An acidic protein surface poses an awkward problem for a binder. Carboxylates are comfortable in water, so covering them carries a cost, and any nonpolar side chains among them have to be reached without stranding those charges. The site considered here, on a UPF0149 family protein from a Gammaproteobacteria bacterium, was of this kind: aspartates and glutamates mixed with hydrophobic residues, spread over helices and loops. The binder was a 126-residue nanobody.

Target sequence: MSDEHEEVERRLASADLDLSGAEVHGLLCGLLCGKATDAVELWLAELFPQPEAGDLLFEECRRTLQRLHDRTLASMTDPGMGFTLLLPADQKPIRLRAQGVRDWCEGFLYGLGLAGAADDRTFSQSTKESLLDISEIARMSVDTLDENDEEEEEALMQVTEFLRVAVMLVYDELAGIRAGGHD

Starting nanobody: QVQLVESGGGLVQAGDSLRLSCAASGRTSRIRAMAWFRQAPGKEREFVAAINWSDGSTYYADSVRGRFTISKDNAKNTVNLRMNSLKSEDTAIYYCAAALLKLEGPYRPEVLYGYWGQGTQVTVSS

Computed backbone of the complex, before any changes:
């Protein structure tokens, strides 16, 4: 269970997909926040533009991604389920984890745009600020991080927790916007 | 292990100027940016200005652009905020903050700042 990111990456690699687990999960979260119709189909179509029928490794990857989707959606709709970002495990080097955070943010913003929710005319100020913050975090430099720096570790952890909360707030707001209306 | 100490706050009249200073001490060699935030009574803390420590690039909130100037003094490990044309809406506790994660952008997200001063009160009366 603590190896979910590594398992997803192994499945992606076995299917010849040069994608990080973090960027794949970020893309899903962006599609879900943007309330894309048939988000799981759009997500899989984006990841597998030309699937090979009967390919066992493709089918194993697809099943793994389907489980990730189901868990992610459940955790976004039920606060007791504990939504988390799919990132490299805590014992991995800080540069890998920070690269995962960048990848996740880039995927998230791309997915939100793909879902058609990039128009900010109806967003609250809080949501606009969160999306701007996510875009700035996506430009974080990883090359200068030091594996032995506890203060940089704490900073990265706080950024990750910020992202977790921000995504849930964006999800809740955009659900309200799309469901909101008079008869 | 970075300590930040603000100074320069006070009570002034609208239209006046003030200069805030923030001295950084301790393990300052890894600071990537320094910033000022402020919190008015009953409001959330908000970004005011930031300066990139390596290239000196500066960034400002729209509400203060053209009135406030952030600058740094490398020899003293200090950052300054010159506040001109003060308005009553500038009344707040002003906090100095330091970031250890390097960005290519304006350093606006509060979450980037791991070290904070205790704050200095600025009060602008009309």

All structures were computed, and each reported effect on binding rests on calculation rather than experiment. Residues are numbered sequentially along each chain, not by an antibody scheme.

In the starting model, the nanobody's CDR1 offered salt bridges, R27 to the target's E151 and R30 to its D149, while framework residue Q1 made a backbone hydrogen bond to E151. CDR3 supplied the rest. Its L100 and Y115 lay against E151, and residues 101 to 104 ran along the target's R139, M140 and S141. Farther on, P106, R108 and P109 gathered around the target's E136, and V111 rested on Q158, V159 and F162. This design was the initial running best, and each variant was built from the running best of the moment.

The first variant was K102→Y, and it appeared in the model to impair binding severely. In CDR3, K102 had lain against the target's S141, the two backbones joined by a hydrogen bond. With tyrosine, no reliable bound arrangement emerged. A backbone bond does not itself require lysine, so the loss may have reflected the ring's bulk or the removal of positive charge near an acidic surface.

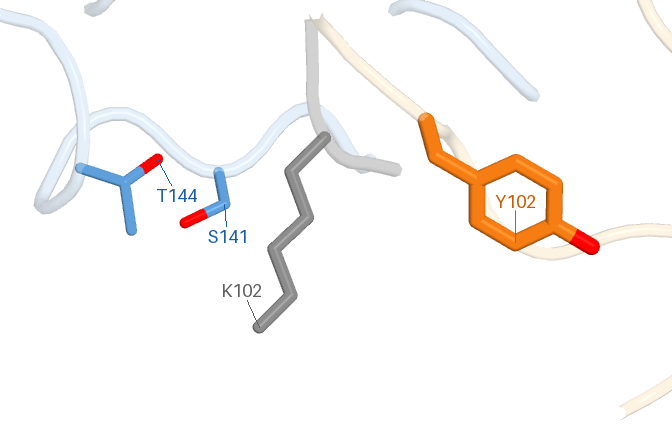
K102→Y laid onto the earlier design's pose near target S141 and T144, with the old side chain gray, the new one orange and target residues blue. Only one of the repeated predictions is pictured each time, with dashes for its possible hydrogen bonds; the text follows the consensus of the predictions, so the two can differ.

Relative to the running best, K102→Y + L112→I was predicted to be highly detrimental. L112, also in CDR3, had only grazed the target's V159. The complex again could not be placed with confidence. Since the tyrosine alone had done as much, this showed only that isoleucine did not rescue it.

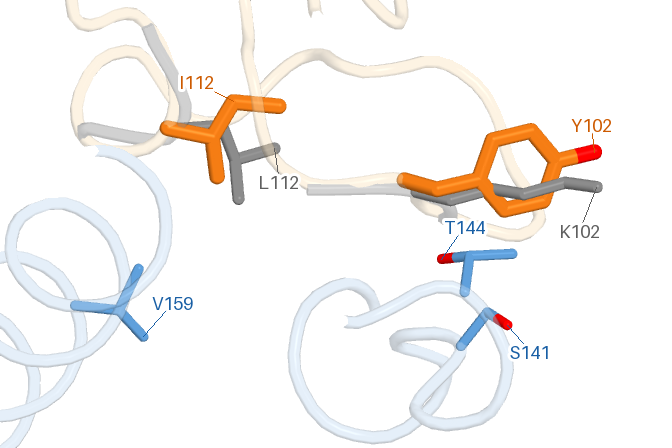
K102→Y + L112→I, with target S141, T144 and V159.

With K102→L, the binder was expected to bind far less avidly. Leucine is smaller than tyrosine, yet it too left no dependable pose in which to find the S141 contacts. Aromatic bulk was therefore an insufficient explanation. Both replacements lacked lysine's charge and slender flexibility, and either might have mattered.

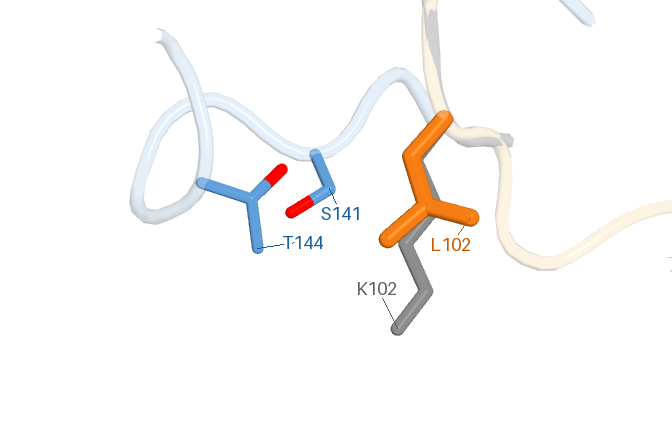
K102→L beside target S141 and T144.

Next came L101→F, probably much looser than the running best by the calculation. This CDR3 leucine had nestled against the target's M140 and A155, a nonpolar patch amid the acids. Phenylalanine kept the hydrophobic character but gave no trustworthy complex, suggesting that hydrophobicity alone was not enough.

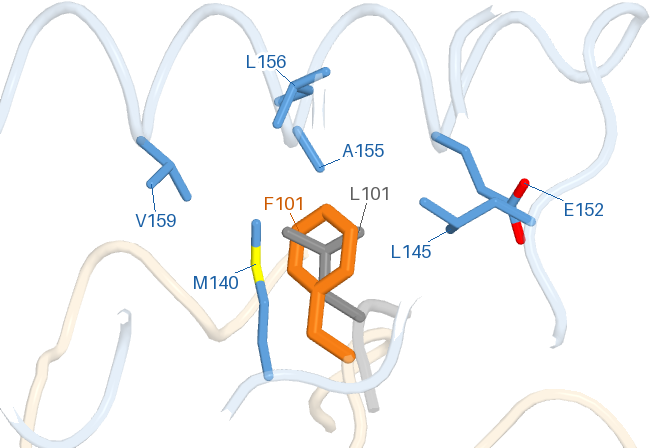
L101→F among target M140, L145, E152, A155, L156 and V159.

Judged against the running best, G105→D conferred greatly diminished predicted binding. G105, in CDR3, had just brushed the target's R139. An aspartate might in principle have paired with that arginine, but no convincing pose formed. Glycine permits backbone angles that other residues resist, and the loop may have needed them.

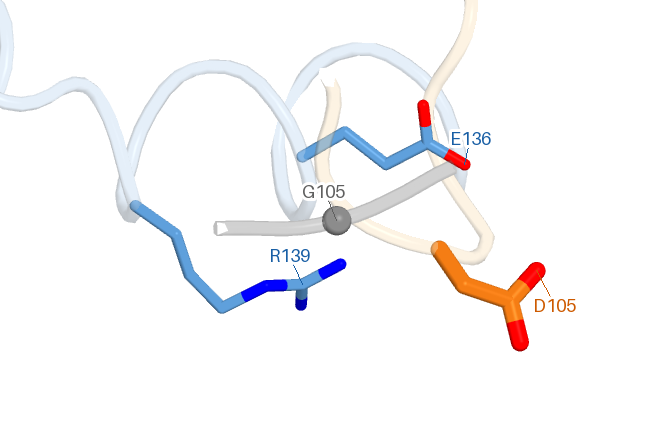
G105→D laid onto the earlier design's pose, near target E136 and R139.

The pair G105→A + Y107→F was modeled next and appeared to weaken binding sharply. The CDR3 tyrosine had made only glancing contact with the target's E136. Adding a methyl group and removing a hydroxyl were small changes, yet the binder's placement became uncertain. The result fitted a need for glycine at 105, though the two swaps could not be separated.

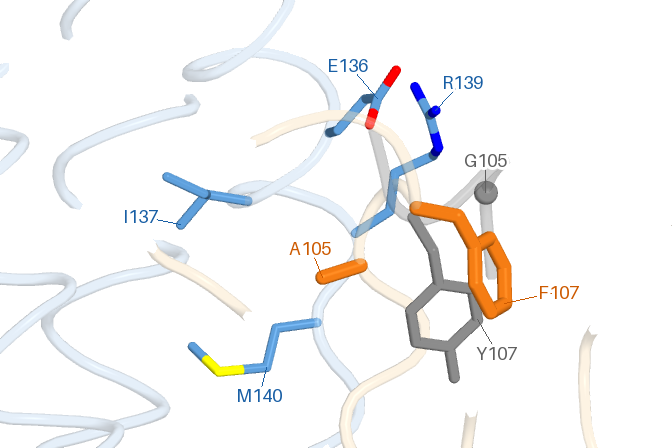
G105→A + Y107→F laid onto the earlier design's pose, with target E136, I137, R139 and M140.

L101→M was computed to be very unfavorable relative to the running best. Methionine is close to leucine in size and more flexible, but it produced no credible pose against the target's M140 and A155. Taken with phenylalanine, this suggested that the patch preferred leucine's particular branched shape.

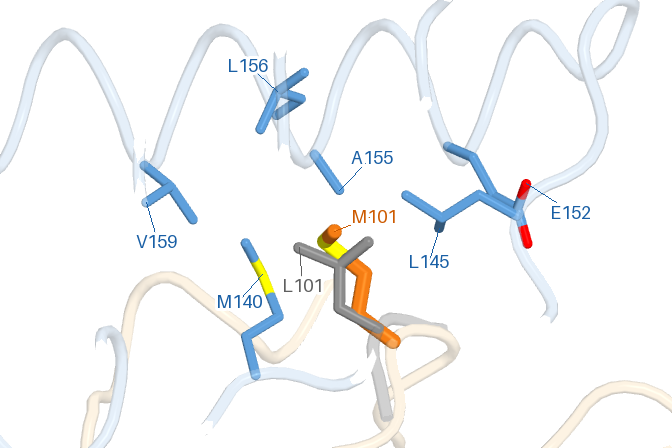
L101→M among target M140, L145, E152, A155, L156 and V159.

With L101→I + L112→Y, the modeled binder held the target less avidly. Its pose shifted, and neither new side chain kept a consistent contact. Also lost were the backbone hydrogen bonds from Q1 to the target's E151 and from E104 to R139, along with the salt bridge from R108 to E136. Isoleucine branches closer to the backbone than leucine and may have fitted poorly, but the tyrosine could equally have displaced the loop.

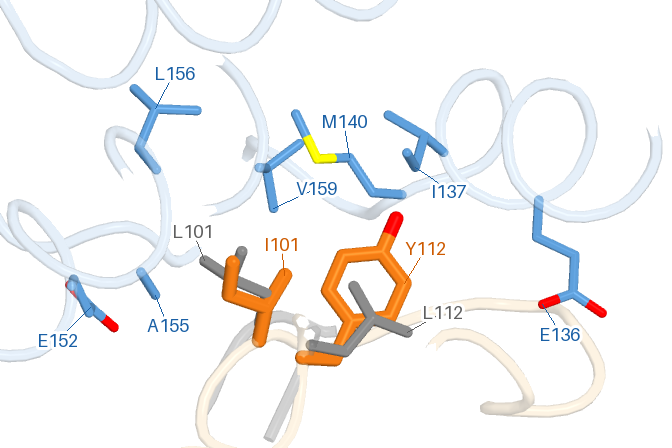
L101→I + L112→Y, with target E136, I137, M140, E152, A155, L156 and V159.

Then came L100→K, predicted to be far looser than the running best. L100, in CDR3, had leaned on the target's E151, so lysine offered an apparent charge partner. Instead, the model found no secure way to dock the binder. A glutamate has a nonpolar stem as well as a charged tip, and covering that stem may have been worth more than adding a charge.

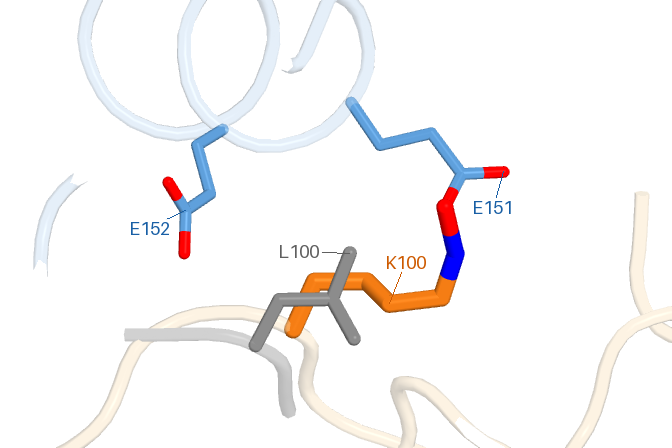
L100→K beside target E151 and E152.

Judged against the running best, R32→K + P109→G conferred improved binding in the model. In CDR1, R32 had skimmed the target's T144 and E152, and lysine skimmed only T144. In CDR3, P109 had sat against D133 and E136, whereas glycine made a backbone hydrogen bond to E136. The binder's Y107 and V111 gained backbone hydrogen bonds to E136 and Q158 respectively, and R30 settled against D149, although R108 lost its salt bridge to E136. Removing proline frees a backbone NH and loosens a loop, which plausibly allowed this rearrangement, but neither swap was tested alone. Both were carried forward in the new running best.

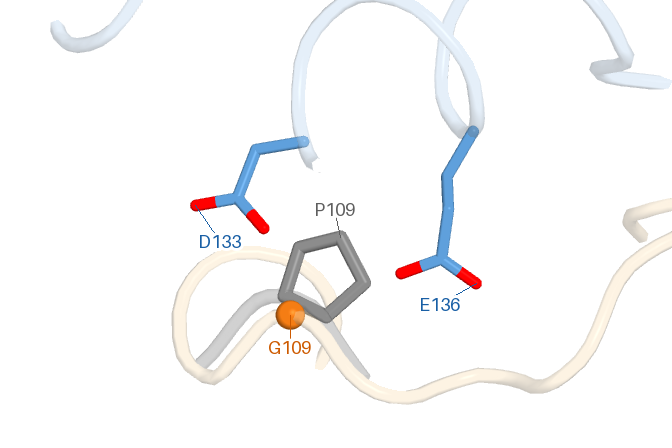
P109→G near target D133 and E136.

P106→D, modeled on that background, appeared to impair binding heavily. The CDR3 proline had rested on the target's E136, and aspartate left no well-defined complex. It would have put like charges side by side while removing a ring that restrained the loop, and either could have been responsible.

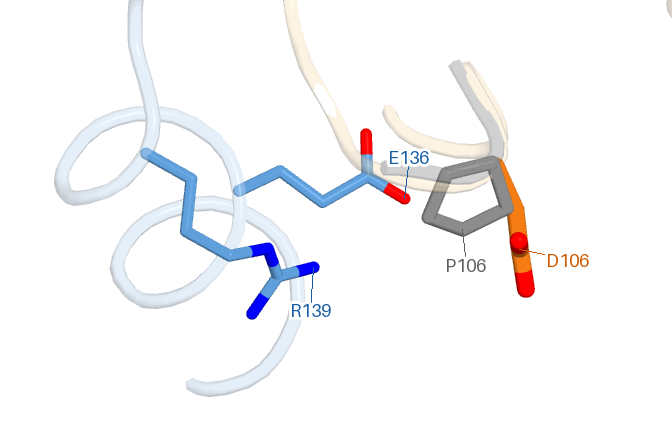
P106→D near target E136 and R139.

L112→I on its own was likely, by the prediction, strongly detrimental. In the current running best, L112 lay against the target's E136. Merely moving the side chain's branch point left the pose unresolved. Shape seemed important here, though the contacts did not explain so large an effect.

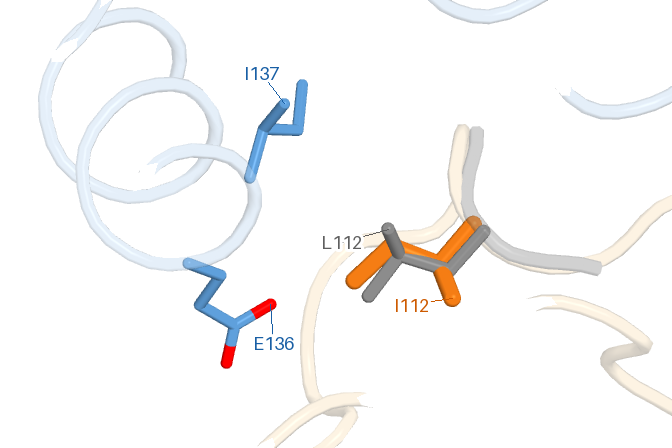
L112→I beside target E136 and I137.

With R30→L, the binder was predicted to bind more avidly. The CDR1 arginine had both lain against the target's D149 and formed a salt bridge with it. Leucine gave up the bridge but packed against both D149 and E151, while the binder's R27 took up a salt bridge to D149. Y115 lost its hydrogen bond to E151. Apparently one arginine could serve both acids, leaving position 30 free to provide packing. This variant became the running best.

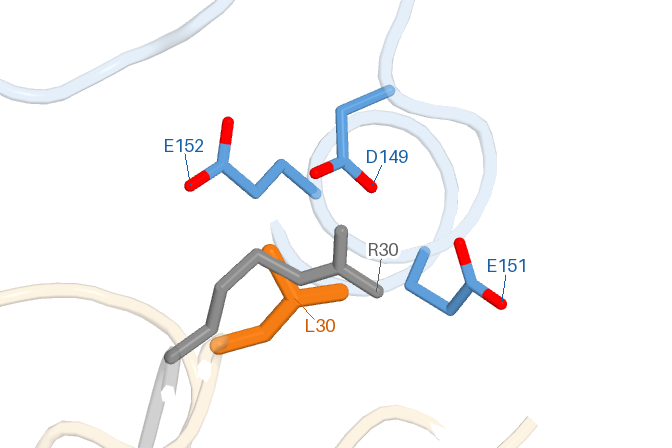
R30→L with target D149, E151 and E152.

L30→Y + G109→S followed, computed to be much looser than the running best. Tyrosine scarcely reached the target's E151 and did not keep leucine's packing on D149. Serine retained the backbone hydrogen bond to E136, and added hydrogen bonds to D133 and E136 and packing on D133. Elsewhere, however, R27 lost its bridge to D149, and V111 lost its contact with D133 and its backbone bond to Q158. Blame could not be assigned to either swap, but the new hydrogen bonds evidently did not make up for the losses.

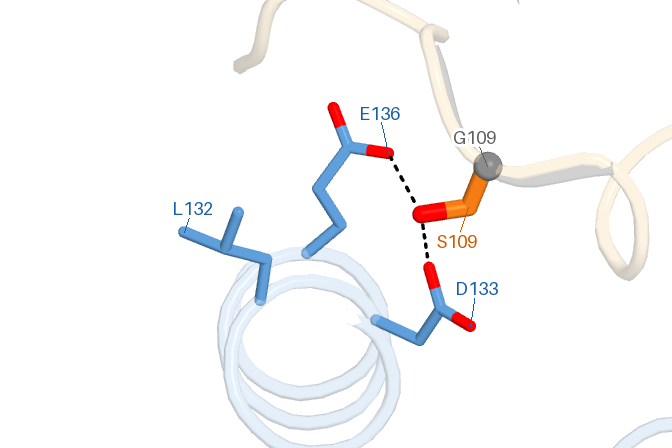
G109→S with target L132, D133 and E136.

Judged against the running best, L30→P conferred diminished computed binding. Where leucine had covered the target's D149 and E151, proline made no lasting contact. It was nonpolar too, but probably too short to reach them, and it may also have constrained CDR1.

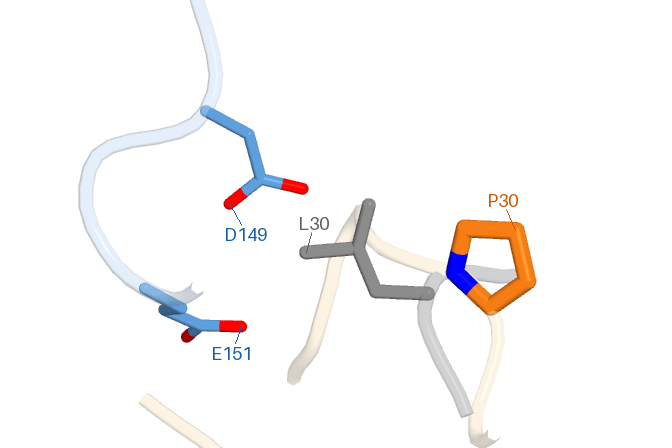
L30→P near target D149 and E151.

G114→S was modeled next, and it appeared to enhance binding greatly. The CDR3 glycine had lightly touched the target's Q158, and serine touched A155 just as lightly. The clearer changes lay elsewhere: the binder's E104 exchanged its backbone hydrogen bonding with R139 for a salt bridge, and G109 lost its backbone bond to E136. Serine may have steadied the loop in a favorable shape, though its own contacts did not account for the gain. The swap was kept.

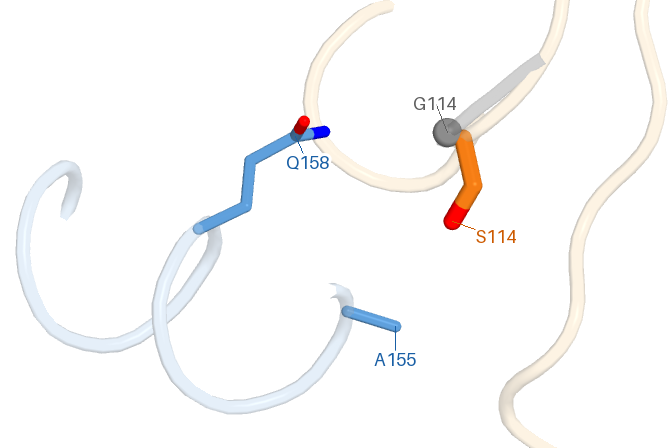
G114→S with target A155 and Q158.

That variant was the best overall. It carried R30→L + R32→K + P109→G + G114→S, had a confidently modeled interface, and was predicted to bind far better than the start.

Final nanobody: QVQLVESGGGLVQAGDSLRLSCAASGRTSLIKAMAWFRQAPGKEREFVAAINWSDGSTYYADSVRGRFTISKDNAKNTVNLRMNSLKSEDTAIYYCAAALLKLEGPYRGEVLYSYWGQGTQVTVSS

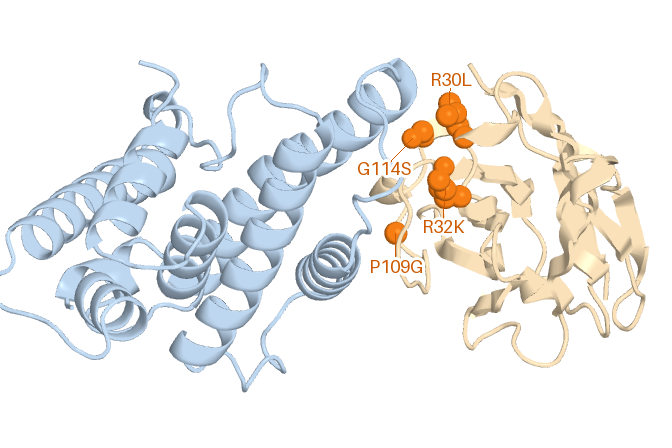
The whole final complex, with the target pale blue, the binder pale orange and side chains that differ from the start as orange spheres.

For this target, the predictions favored a binder that covered the acidic residues and paired charges selectively. Around the target's D149 and E151, that meant arginine at binder position 27, with leucines at 30 and 100 and Y115 for packing. Along the target's R139 to S141, it meant leucines at 101 and 103 against M140, lysine at 102 bonded through its backbone to S141, and glutamate at 104 paired with R139. The target's E136 was met by P106, L112 and a backbone bond from Y107, while V111 supplied a compact nonpolar side chain for Q158, V159 and F162. The favored CDR3 also had glycine at 105, serine at 114 and glycine at 109, the last supported only in combination with K32.

The predictions disfavored lysine at 100, tyrosine or leucine at 102, aspartate at 105 or 106, proline at 30, and even conservative replacements for the leucines at 101 and 112.